Engineer: The target is the acyl carrier protein of Nocardia tengchongensis: MIAESVAAETVTRHLGAVLGIDPAAIDPGAALVALPGAESLRLMESLVRIEDELGVELIAQDEQLLMVRTVGDLVGLVVRTGAPA

The starting binder is an antibody Fv: VH: QVQLVQSGAEVKKPGASVKVSCKASGYTDDPYVNHWVRQAPGQGLEWMGTIIPHLGYTNYAQKFQGRVSMTRDTSTSTVYMELSSLRYEDTAVYYCARYDYVLISPIPFKVTIKDAYWGQGTLVTVSS VL: QSVLTQPASVSGSPGQSITISCTGTSSVIGDRYYVSWYQQHPGKAPKLMIYEDSKRPSGVSSRFSGSKSGNTASLTISGLQAEDEADYYCFSLRIFSGIVFGGGTKLTVL

The predicted pose of the binder on its target:
């Protein structure tokens, strides 16, 4: 089980690290493609880092990943993917 | 321009393992993934799995979970596919493919193919 | 049993147009997933003919065109020539790591 606050902190920290921006400046409502430095490889790397740290499977969630637009959407996916069945 | 060269044909017995290599020559700055695809005689194409070499990420087709391992050596631009516990039905040509991809804005995780490159194929024959 | 369904074979005469269909569910195709088409001659690696449903790579003849409507993609070859005789595969790229192939269609030029 992954708490939303843990998911949000982890997502913003890894996005900040791979994009070279301050995690505190990342608004949950921000579109992922609009973040400074965003590109396919960097966004994909953030997913890998989040998966490794939290033990979740994000990249395998094809249909759900295609629905993600914002940082908050990604946080929500992490929470849902980490919930026990 | 990228060219993929695979290791040569192999003959193996049932129960053995095979490891096929795929070396890239040439360079691009674009992000890419490597796929392994096989084709049994007279049959269609079958995806086996994917490796993203610079991230070390792998994703295997369910059919091959537990029998396939994909690895890389980034210093030589080489990826490997190892298939264990070989069976007669594993006789096939094994292809490596490299896809260079780009994101489709505004959908951050939707991608399209910028370029695709295929190796020449490696025939693996499983026989007694 | 392929998740993407193609006819097993199609045939046409030189100069005619033919169309090969590729049908799946919305979880494999539809608006979310791009379809690509490969041509494969015997003994050769597949060659990409169409990507992003309808785009041609550089060097591919304009006689090849692709389209998609709902959960069905189509490859159309106009002005059919003898060298077009090959196997044709549709596939969908679901995300970075996934590929779903159709069962393939043998095109015969009579």
């Amino acid at each position: 089980m992954i708490a939303e606050s843990v998911a949000a902190e982890t997502v913003t920290r890894h996005l900040g690290a791979v994009l070279g921006i301050d995690p505190a400046a990342i608004d949950p409502g921000a579109a992922l493609v609009a973040l400074p430095g965003a590109e396919s490889l960097r966004l994909m790397e953030s997913l890998v880092r989040i998966e490794d740290e939290l033990g979740v499977e994000l990249i395998a969630q094809d249909e759900q990943l295609l629905m993600v637009r914002t940082v908050g959407d990604l946080v929500g996916l992490v929470v849902r993917t980490g919930a026990p069945a | 321009q990228v060219q993929l060269v695979q290791s040569g044909a192999e003959v193996k017995k049932p129960g053995a393992s095979v490891k096929v290599s795929c070396k890239a020559s040439g360079y691009t700055d674009d992000p890419y993934v490597n796929h392994w695809v096989r084709q049994a005689p007279g049959q269609g194409l079958e995806w086996m799995g994917t490796i993203i070499p610079h991230l070390g990420y792998t994703n295997y087709a369910q059919k091959f979970q537990g029998r396939v391992s994909m690895t890389r050596d980034t210093s030589t631009s080489t990826v490997y596919m190892e298939l264990s516990s070989l069976r007669y039905e594993d006789t096939a040509v094994y292809y490596c493919a490299r896809y260079d991809y780009v994101l489709i804005s505004p959908i951050p995780f939707k991608v399209t193919i910028k370029d695709a490159y295929w190796g020449q194929g490696t025939l693996v024959t499983v026989s007694s | 049993q392929s998740v993407l369904t193609q006819p097993a074979s199609v045939s046409g005469s030189p100069g005619q147009s033919i169309t090969i269909s590729c049908t799946g569910t919305s979880s494999v195709i539809g608006d979310r997933y791009y379809v690509s088409w490969y041509q494969q001659h015997p003994g050769k690696a597949p060659k990409l003919m169409i990507y992003e449903d309808s785009k041609r790579p550089s060097g591919v003849s304009s006689r090849f065109s692709g389209s998609k409507s709902g959960n069905t993609a189509s490859l159309t070859i106009s002005g059919l020539q003898a060298e077009d005789e090959a196997d044709y595969y549709c596939f969908s790229l679901r995300i970075f790591s996934g590929i779903v192939f159709g069962g393939g269609t043998k095109l015969t030029v009579l």

Where do they meet?

Analyst: On a largely helical, hydrophobic patch with acidic residues alongside. Every structure and binding outcome here is computed, not measured. Numbering is sequential along each chain, not by an antibody scheme; binder residues carry VH or VL, and all others are the target's.

In CDR-H3, VH F109 lies against L32, L43, L47, L65 and V68, and VH P108 against L32, V33, V68 and R69. VH P31 and VH H54 meet L41, VL F96 meets M44, and VL R94 forms a salt bridge with D62.

Engineer: Is predicted binding worse or better with VH L55→N, VH P108→F and VH K110→Y?

Analyst: Far worse than the start. VH L55 rested on E45, VH K110 on L66, and the proline on the patch around V33. The variant cannot be placed reliably, so its contacts are unknown and no single substitution can be blamed.

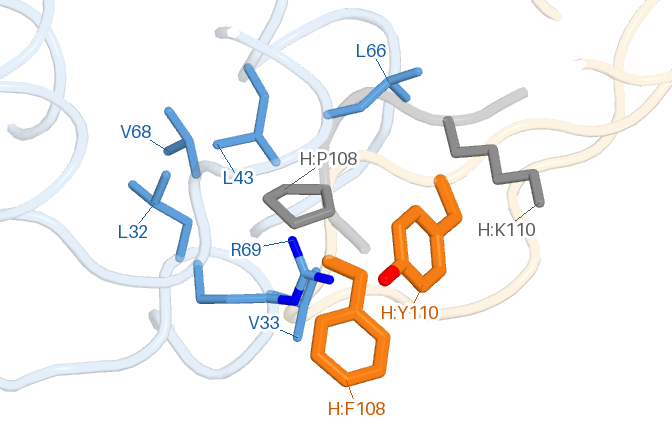
VH P108→F and VH K110→Y, overlaid on the earlier pose near target V33, L66 and R69, with old side chains gray, new ones orange and target residues blue. The close-ups each come from a single predicted structure, whose polar contacts are dashed; the text counts only contacts that most of the models share.

Engineer: Do VH Y101→R and VL Y33→V impair binding?

Analyst: Yes, predicted binding is impaired. VH Y101 grazed S40, and arginine finds no lasting partner. VL Y33 lay against L66, which the shorter valine hardly reaches. CDR-H3 gains a backbone hydrogen bond to S40, but VH I107 loses L66 and VH Y57 loses V48. Thinner hydrophobic coverage may be the cost.

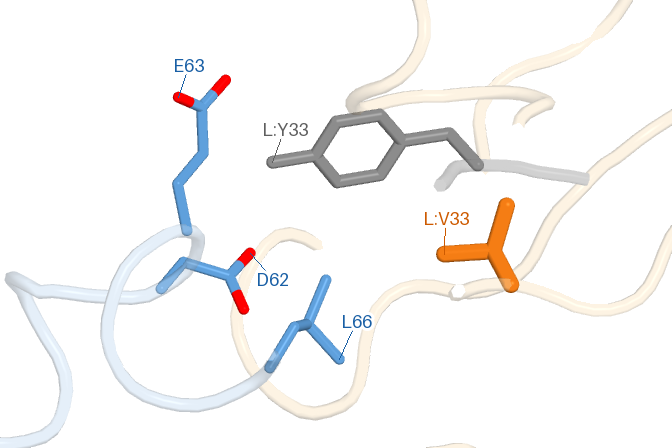
VL Y33→V beside target D62, E63 and L66.

Engineer: Are VH Y101→L and VH F109→L bad news for binding?

Analyst: Yes, the prediction is worse. VH L101 exchanges a faint touch on S40 for one on M44. VH L109 keeps L47 and L65 but gives up L32, L43 and V68, suggesting that leucine is too small for this hydrophobic pocket.

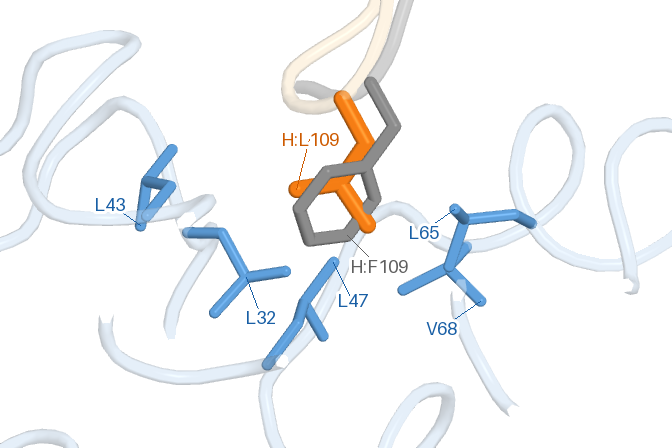
VH F109→L among target L32, L43, L47, L65 and V68.

Engineer: Is binding worse or better with VH P106→M, VH F109→W and VL I95→K?

Analyst: Far worse, as modelled. VH P106 only skimmed V33 and R69, whereas the methionine's backbone hydrogen-bonds to R69. Tryptophan keeps the phenylalanine's partners, adds L66 and hydrogen-bonds to the backbone of L65 and V68. VL I95 had no steady partner, while lysine reaches I59 and pairs with D62. These gains do not explain the result.

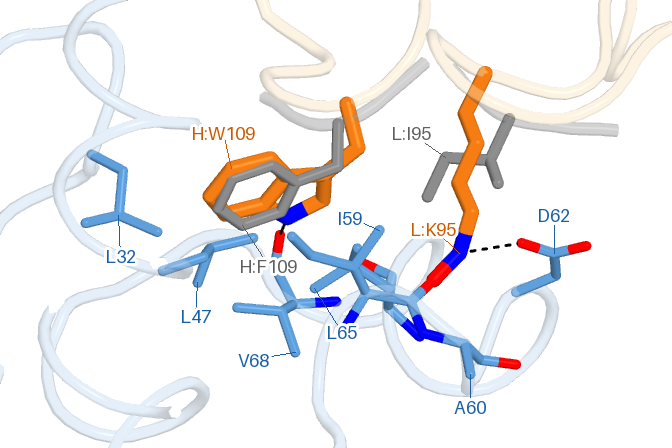
VH F109→W and VL I95→K with target L32, I59, D62, L65 and V68.

Engineer: Do VH Y101→F, VH L103→P and VL R94→Y impair binding?

Analyst: No, they improve predicted binding, and this variant becomes the running best. Without the hydroxyl, VH F101 settles against L41 where tyrosine grazed S40. VH P103 keeps S40 but leaves E39, and VL Y94 replaces the D62 salt bridge with light touches on D62 and L66. VH L55 and VH F109 both gain M44, while some packing on V48 and L66 goes. Better coverage of nonpolar L41 and M44 may help, but the substitutions share the credit.

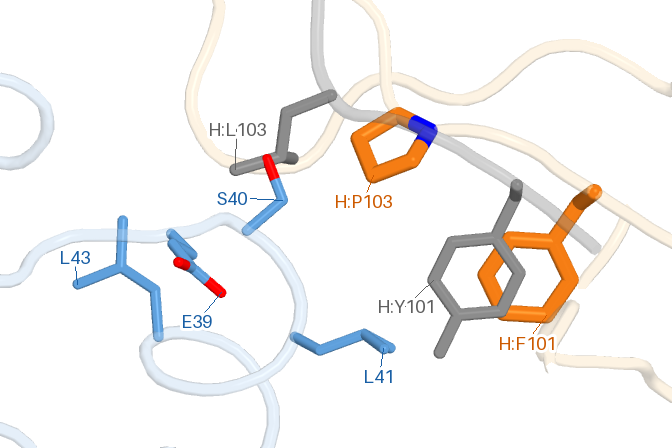
VH L103→P and VH Y101→F near target E39, S40, L41 and L43.

Engineer: Is it bad news to add VH F109→Y, VL Y94→A and VL F96→D?

Analyst: Yes, predicted binding is far worse, and no dependable pose emerges. VH F109 sat among nonpolar side chains, VL F96 lay on M44 and I59, and VL Y94 brushed D62 and L66. A hydroxyl and a carboxylate could be costly to bury on such greasy surfaces.

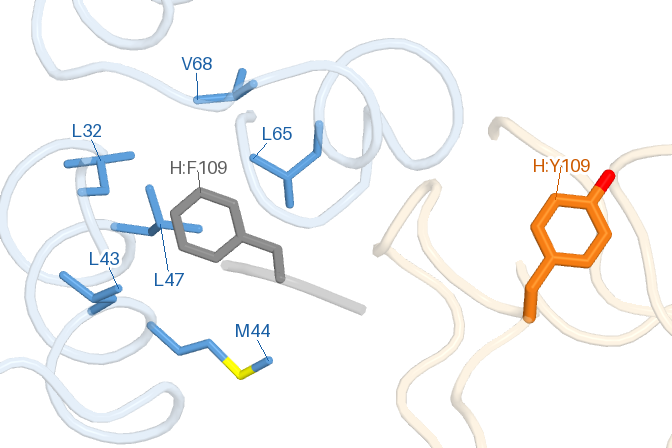
VH F109→Y, overlaid on the earlier pose among target L32, L43, M44, L47, L65 and V68.

Engineer: Worse or better with VH V33→I, VH I107→G and VH F109→Y?

Analyst: Far worse in the prediction, with the new contacts uncertain. VH V33 had no stable contact, and VH I107 leaned on R69 with a side chain that glycine lacks. The recurring tyrosine casts suspicion on a hydroxyl in the VH F109 pocket, although neither variant isolates it.

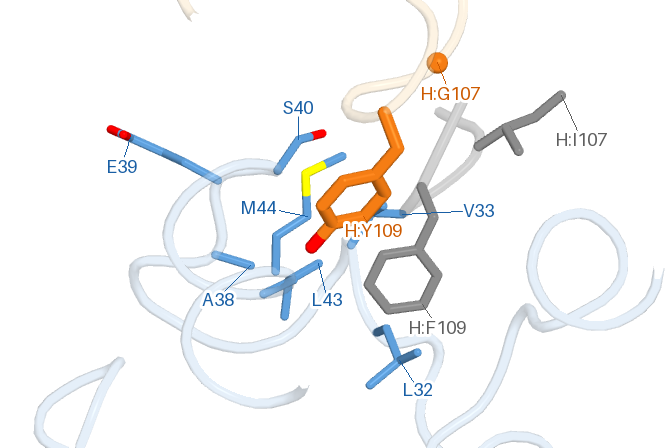
VH F109→Y and VH I107→G, overlaid on the earlier pose near target L32, V33, L43 and M44.

Engineer: Do VH P108→L, VH K110→M and VL R32→E impair binding?

Analyst: Yes, modelled binding is severely impaired. VH L108 keeps V33 and reaches L43, but loses the proline's hold on L32 and R69. VH M110 meets L66 as lysine did. VL R32 lay against E63 and L66, whereas glutamate only skims L66. Losing proline's rigidity could hurt, as could placing an acid near E63.

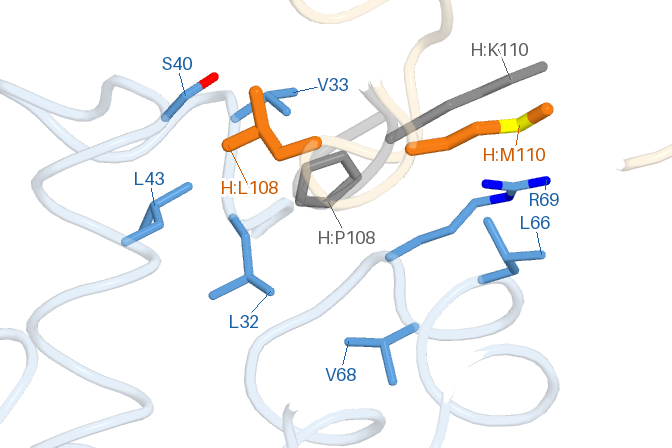
VH P108→L and VH K110→M with target L32, V33, L43, L66 and R69.

Engineer: Are VH P106→S and VH D115→N bad news?

Analyst: No, good news: predicted binding improves, and both join the running best. Serine grazes V33 and R69 where proline grazed V33, and VH position 115 has no steady contact either way. Elsewhere, VH Y57 regains V48, and VL Y33 regains L66 and hydrogen-bonds to the E63 backbone, while VH P103 leaves S40 and VL F96 leaves I59. The benefit may be indirect, through the shape of CDR-H3.

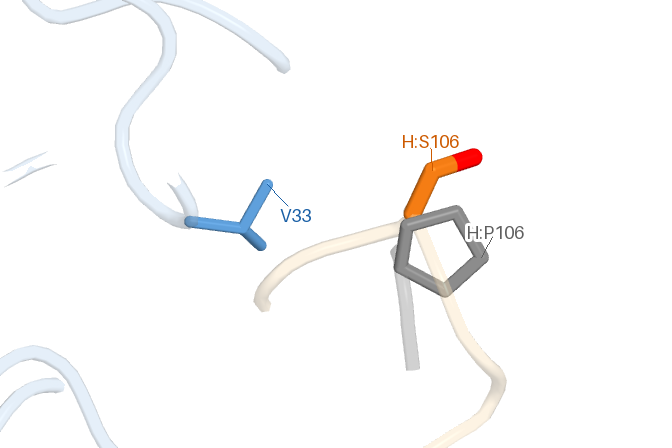
VH P106→S beside target V33.

Engineer: Is binding worse or better with VH K110→G, VL L93→I and VL Y94→I?

Analyst: It is predicted to be far worse. Glycine hardly reaches L66, where lysine rested, and VL I93 loses a faint touch on D62. In the running best, VL Y94 spans D62, L65 and L66; isoleucine retains only D62. VL Y33 and VL S97 also lose D62. Uncovering the leucines plausibly contributes.

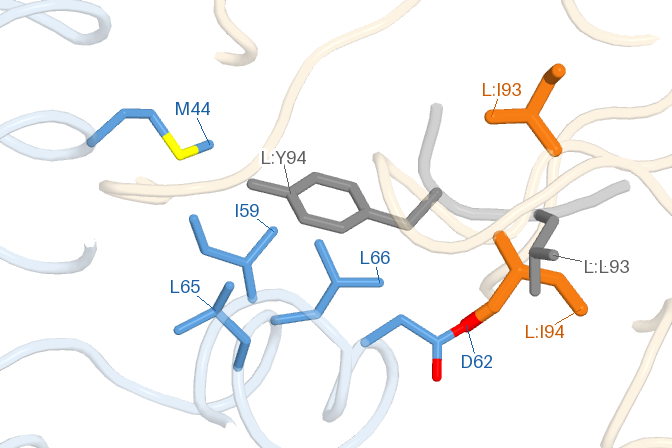
VL Y94→I and VL L93→I near target D62, L65 and L66.

Engineer: Do VH I107→S and VL L93→Q impair binding?

Analyst: No, computed binding stays about the same, and neither is carried forward. Serine swaps isoleucine's packing on R69 for glancing contact with V33 and L66, and glutamine loses leucine's light touch on D62. That packing on R69 seems dispensable, unless the substitutions offset each other.

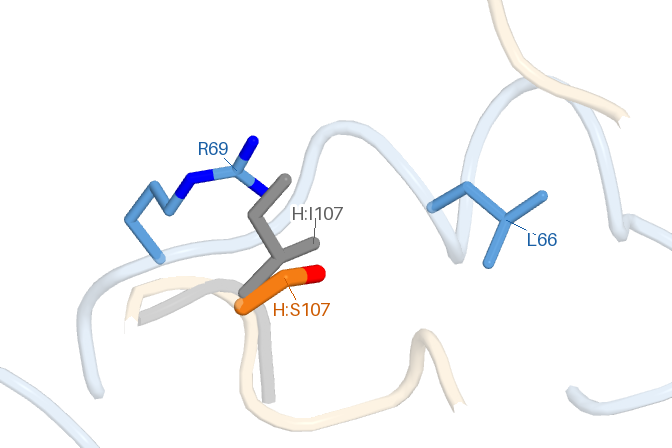
VH I107→S beside target L66 and R69.

Engineer: Is the combination of VH S106→G, VH A116→D and VL L93→Q bad news?

Analyst: No, it is good news for predicted binding and becomes the running best. Glycine skims V33 and R69 as serine did, VH position 116 still has no steady partner, and VL Q93 brushes D62 as leucine did. VL S97 loses D62. The contacts leave this improvement unexplained.

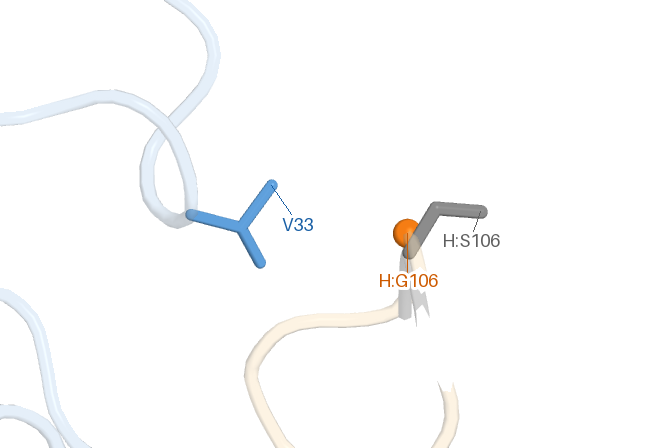
VH S106→G beside target V33.

Engineer: Worse or better with VH Y57→A and VH F109→L?

Analyst: Far worse by prediction, with no trustworthy placement of the binder. VH Y57 covered V48 and I59, while VH F109 occupied the leucine-rich pocket. Replacing both rings with smaller side chains probably removes too much hydrophobic surface.

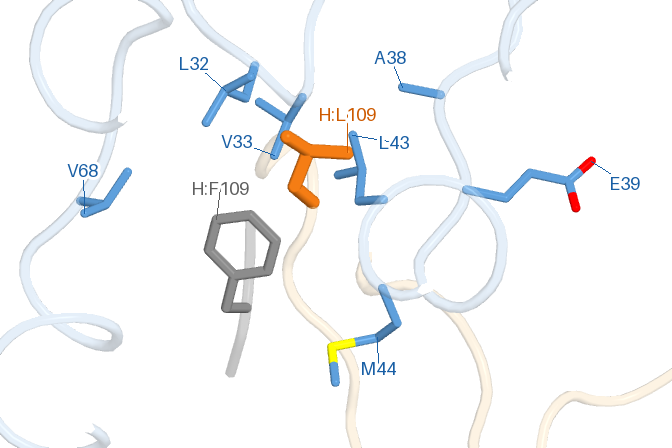
VH F109→L, overlaid on the earlier pose near target L32, L43, M44 and V68.

Engineer: Do VH Y57→R, VH F109→I and VL S27→N impair binding?

Analyst: Yes, expected binding falls sharply, and the pose shifts. Arginine leaves V48 and I59 for salt bridges with E45 and D52, but sits near the like charge of R49. Isoleucine keeps L32, L43 and L47 and forms a backbone hydrogen bond with M44, yet loses L65 and V68. VL N27 loses serine's slight contact with E63. The new polar links apparently cannot replace the aromatic packing.

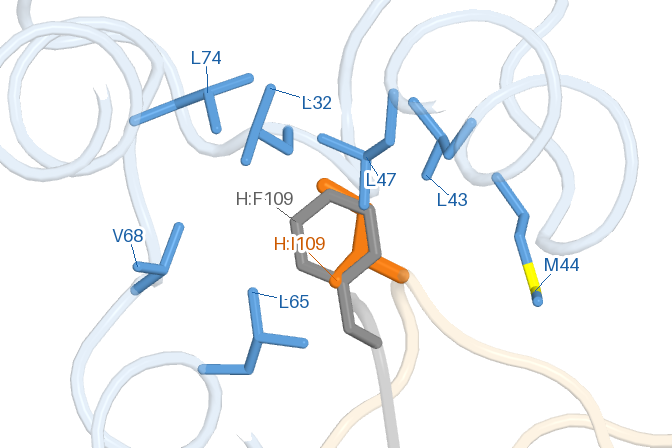
VH F109→I among target L32, L43, M44, L47, L65 and V68.

Engineer: Are VH G106→W and VL S27→H bad news?

Analyst: Yes, modelled binding is worse. Histidine hydrogen-bonds to E63, which serine only brushed, while tryptophan, for all its bulk, merely skims V33 and R69 as glycine did. The loop may prefer a small, flexible residue at VH position 106, though the contacts do not show why.

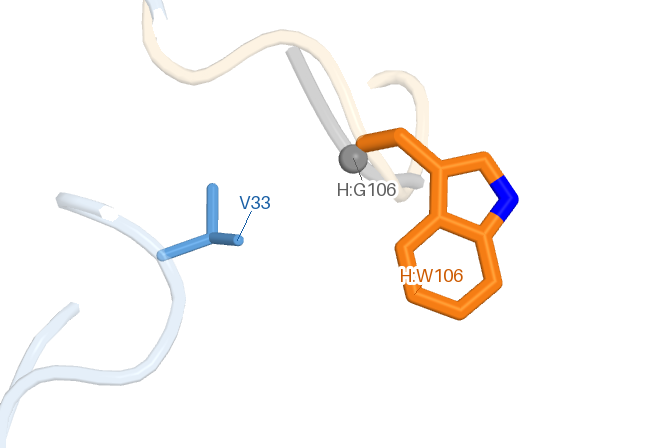
VH G106→W beside target V33.

Engineer: Is binding worse or better with VH F109→E and VL R32→F?

Analyst: Far worse, as computed, and the binder adopts a different pose. VH E109 is out of the pocket, just grazing G20. VL R32 lay along E63, L66 and M67 and formed a salt bridge with E63; phenylalanine instead meets A31 and R69. Burying a charge among leucines is probably unfavorable, and the lost salt bridge may add to the cost.

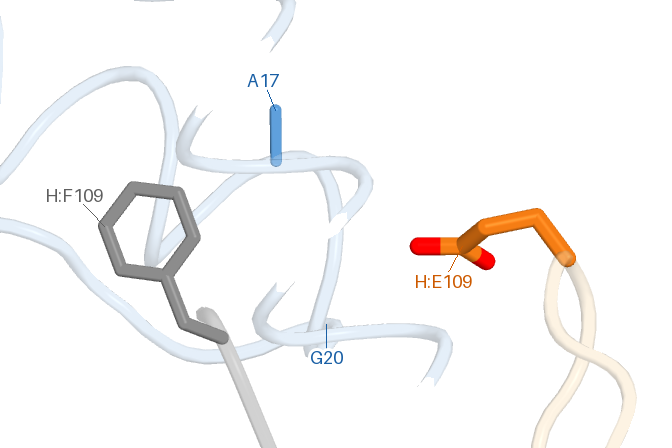
VH F109→E near target A17 and G20, with the old binder overlaid on the new pose.

Engineer: Do VH I107→S, VH P108→D and VH F109→G impair binding?

Analyst: Yes, predicted binding is greatly impaired, and no pose can be trusted. This stretch covered V33, R69 and the pocket. Since the serine appeared earlier in a neutral variant, the likelier causes are an acid in place of proline and the removal of the phenylalanine ring.

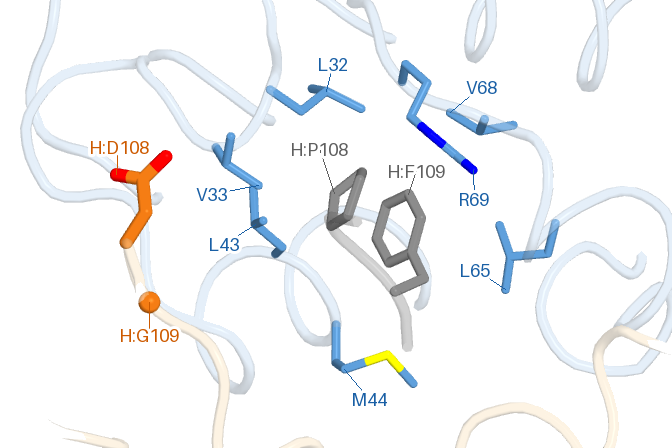
VH F109→G and VH P108→D, overlaid on the earlier pose near target L32, V33, L43, L65, V68 and R69.

Engineer: Which design comes out best overall?

Analyst: The one carrying VH Y101→F, VH L103→P, VH P106→G, VH D115→N, VH A116→D, VL L93→Q and VL R94→Y. It is predicted to bind far better than the start, with a confidently modelled interface: VH: QVQLVQSGAEVKKPGASVKVSCKASGYTDDPYVNHWVRQAPGQGLEWMGTIIPHLGYTNYAQKFQGRVSMTRDTSTSTVYMELSSLRYEDTAVYYCARYDFVPISGIPFKVTIKNDYWGQGTLVTVSS VL: QSVLTQPASVSGSPGQSITISCTGTSSVIGDRYYVSWYQQHPGKAPKLMIYEDSKRPSGVSSRFSGSKSGNTASLTISGLQAEDEADYYCFSQYIFSGIVFGGGTKLTVL

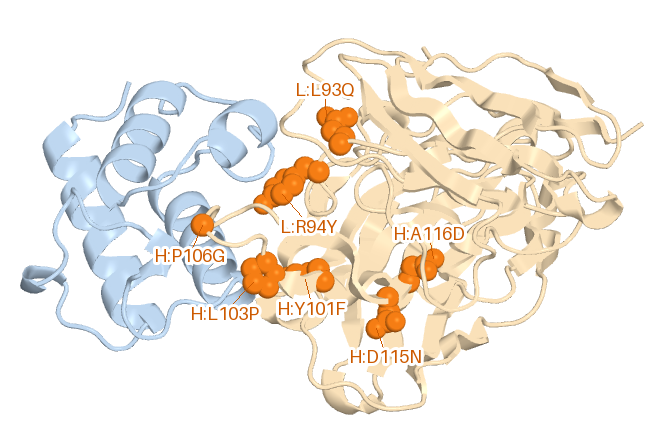
The final complex, with the target pale blue, the binder pale orange and side chains that differ from the start as orange spheres.

Engineer: What does this target want from a binder?

Analyst: The predictions favor VH F109 in the pocket of L32, L43, L47, L65 and V68, with VH P108 beside it. Around L66 they favor long or aromatic side chains: VH K110, VL Y33, VL Y94 and VL R32, which also pairs with E63. Along S40 to V48 they favor the hydrophobic faces of VH F101, VH L55, VH Y57 and VL F96. A small residue appears to suit VH position 106.

Substitutions always came in groups, so these preferences are inferences. Still, every variant replacing VH F109 fares worse, whether the replacement is smaller, larger, more polar or charged. The predictions also argue against uncovering L66, putting acids against the hydrophobic patch, and trading ring packing for extra hydrogen bonds or salt bridges.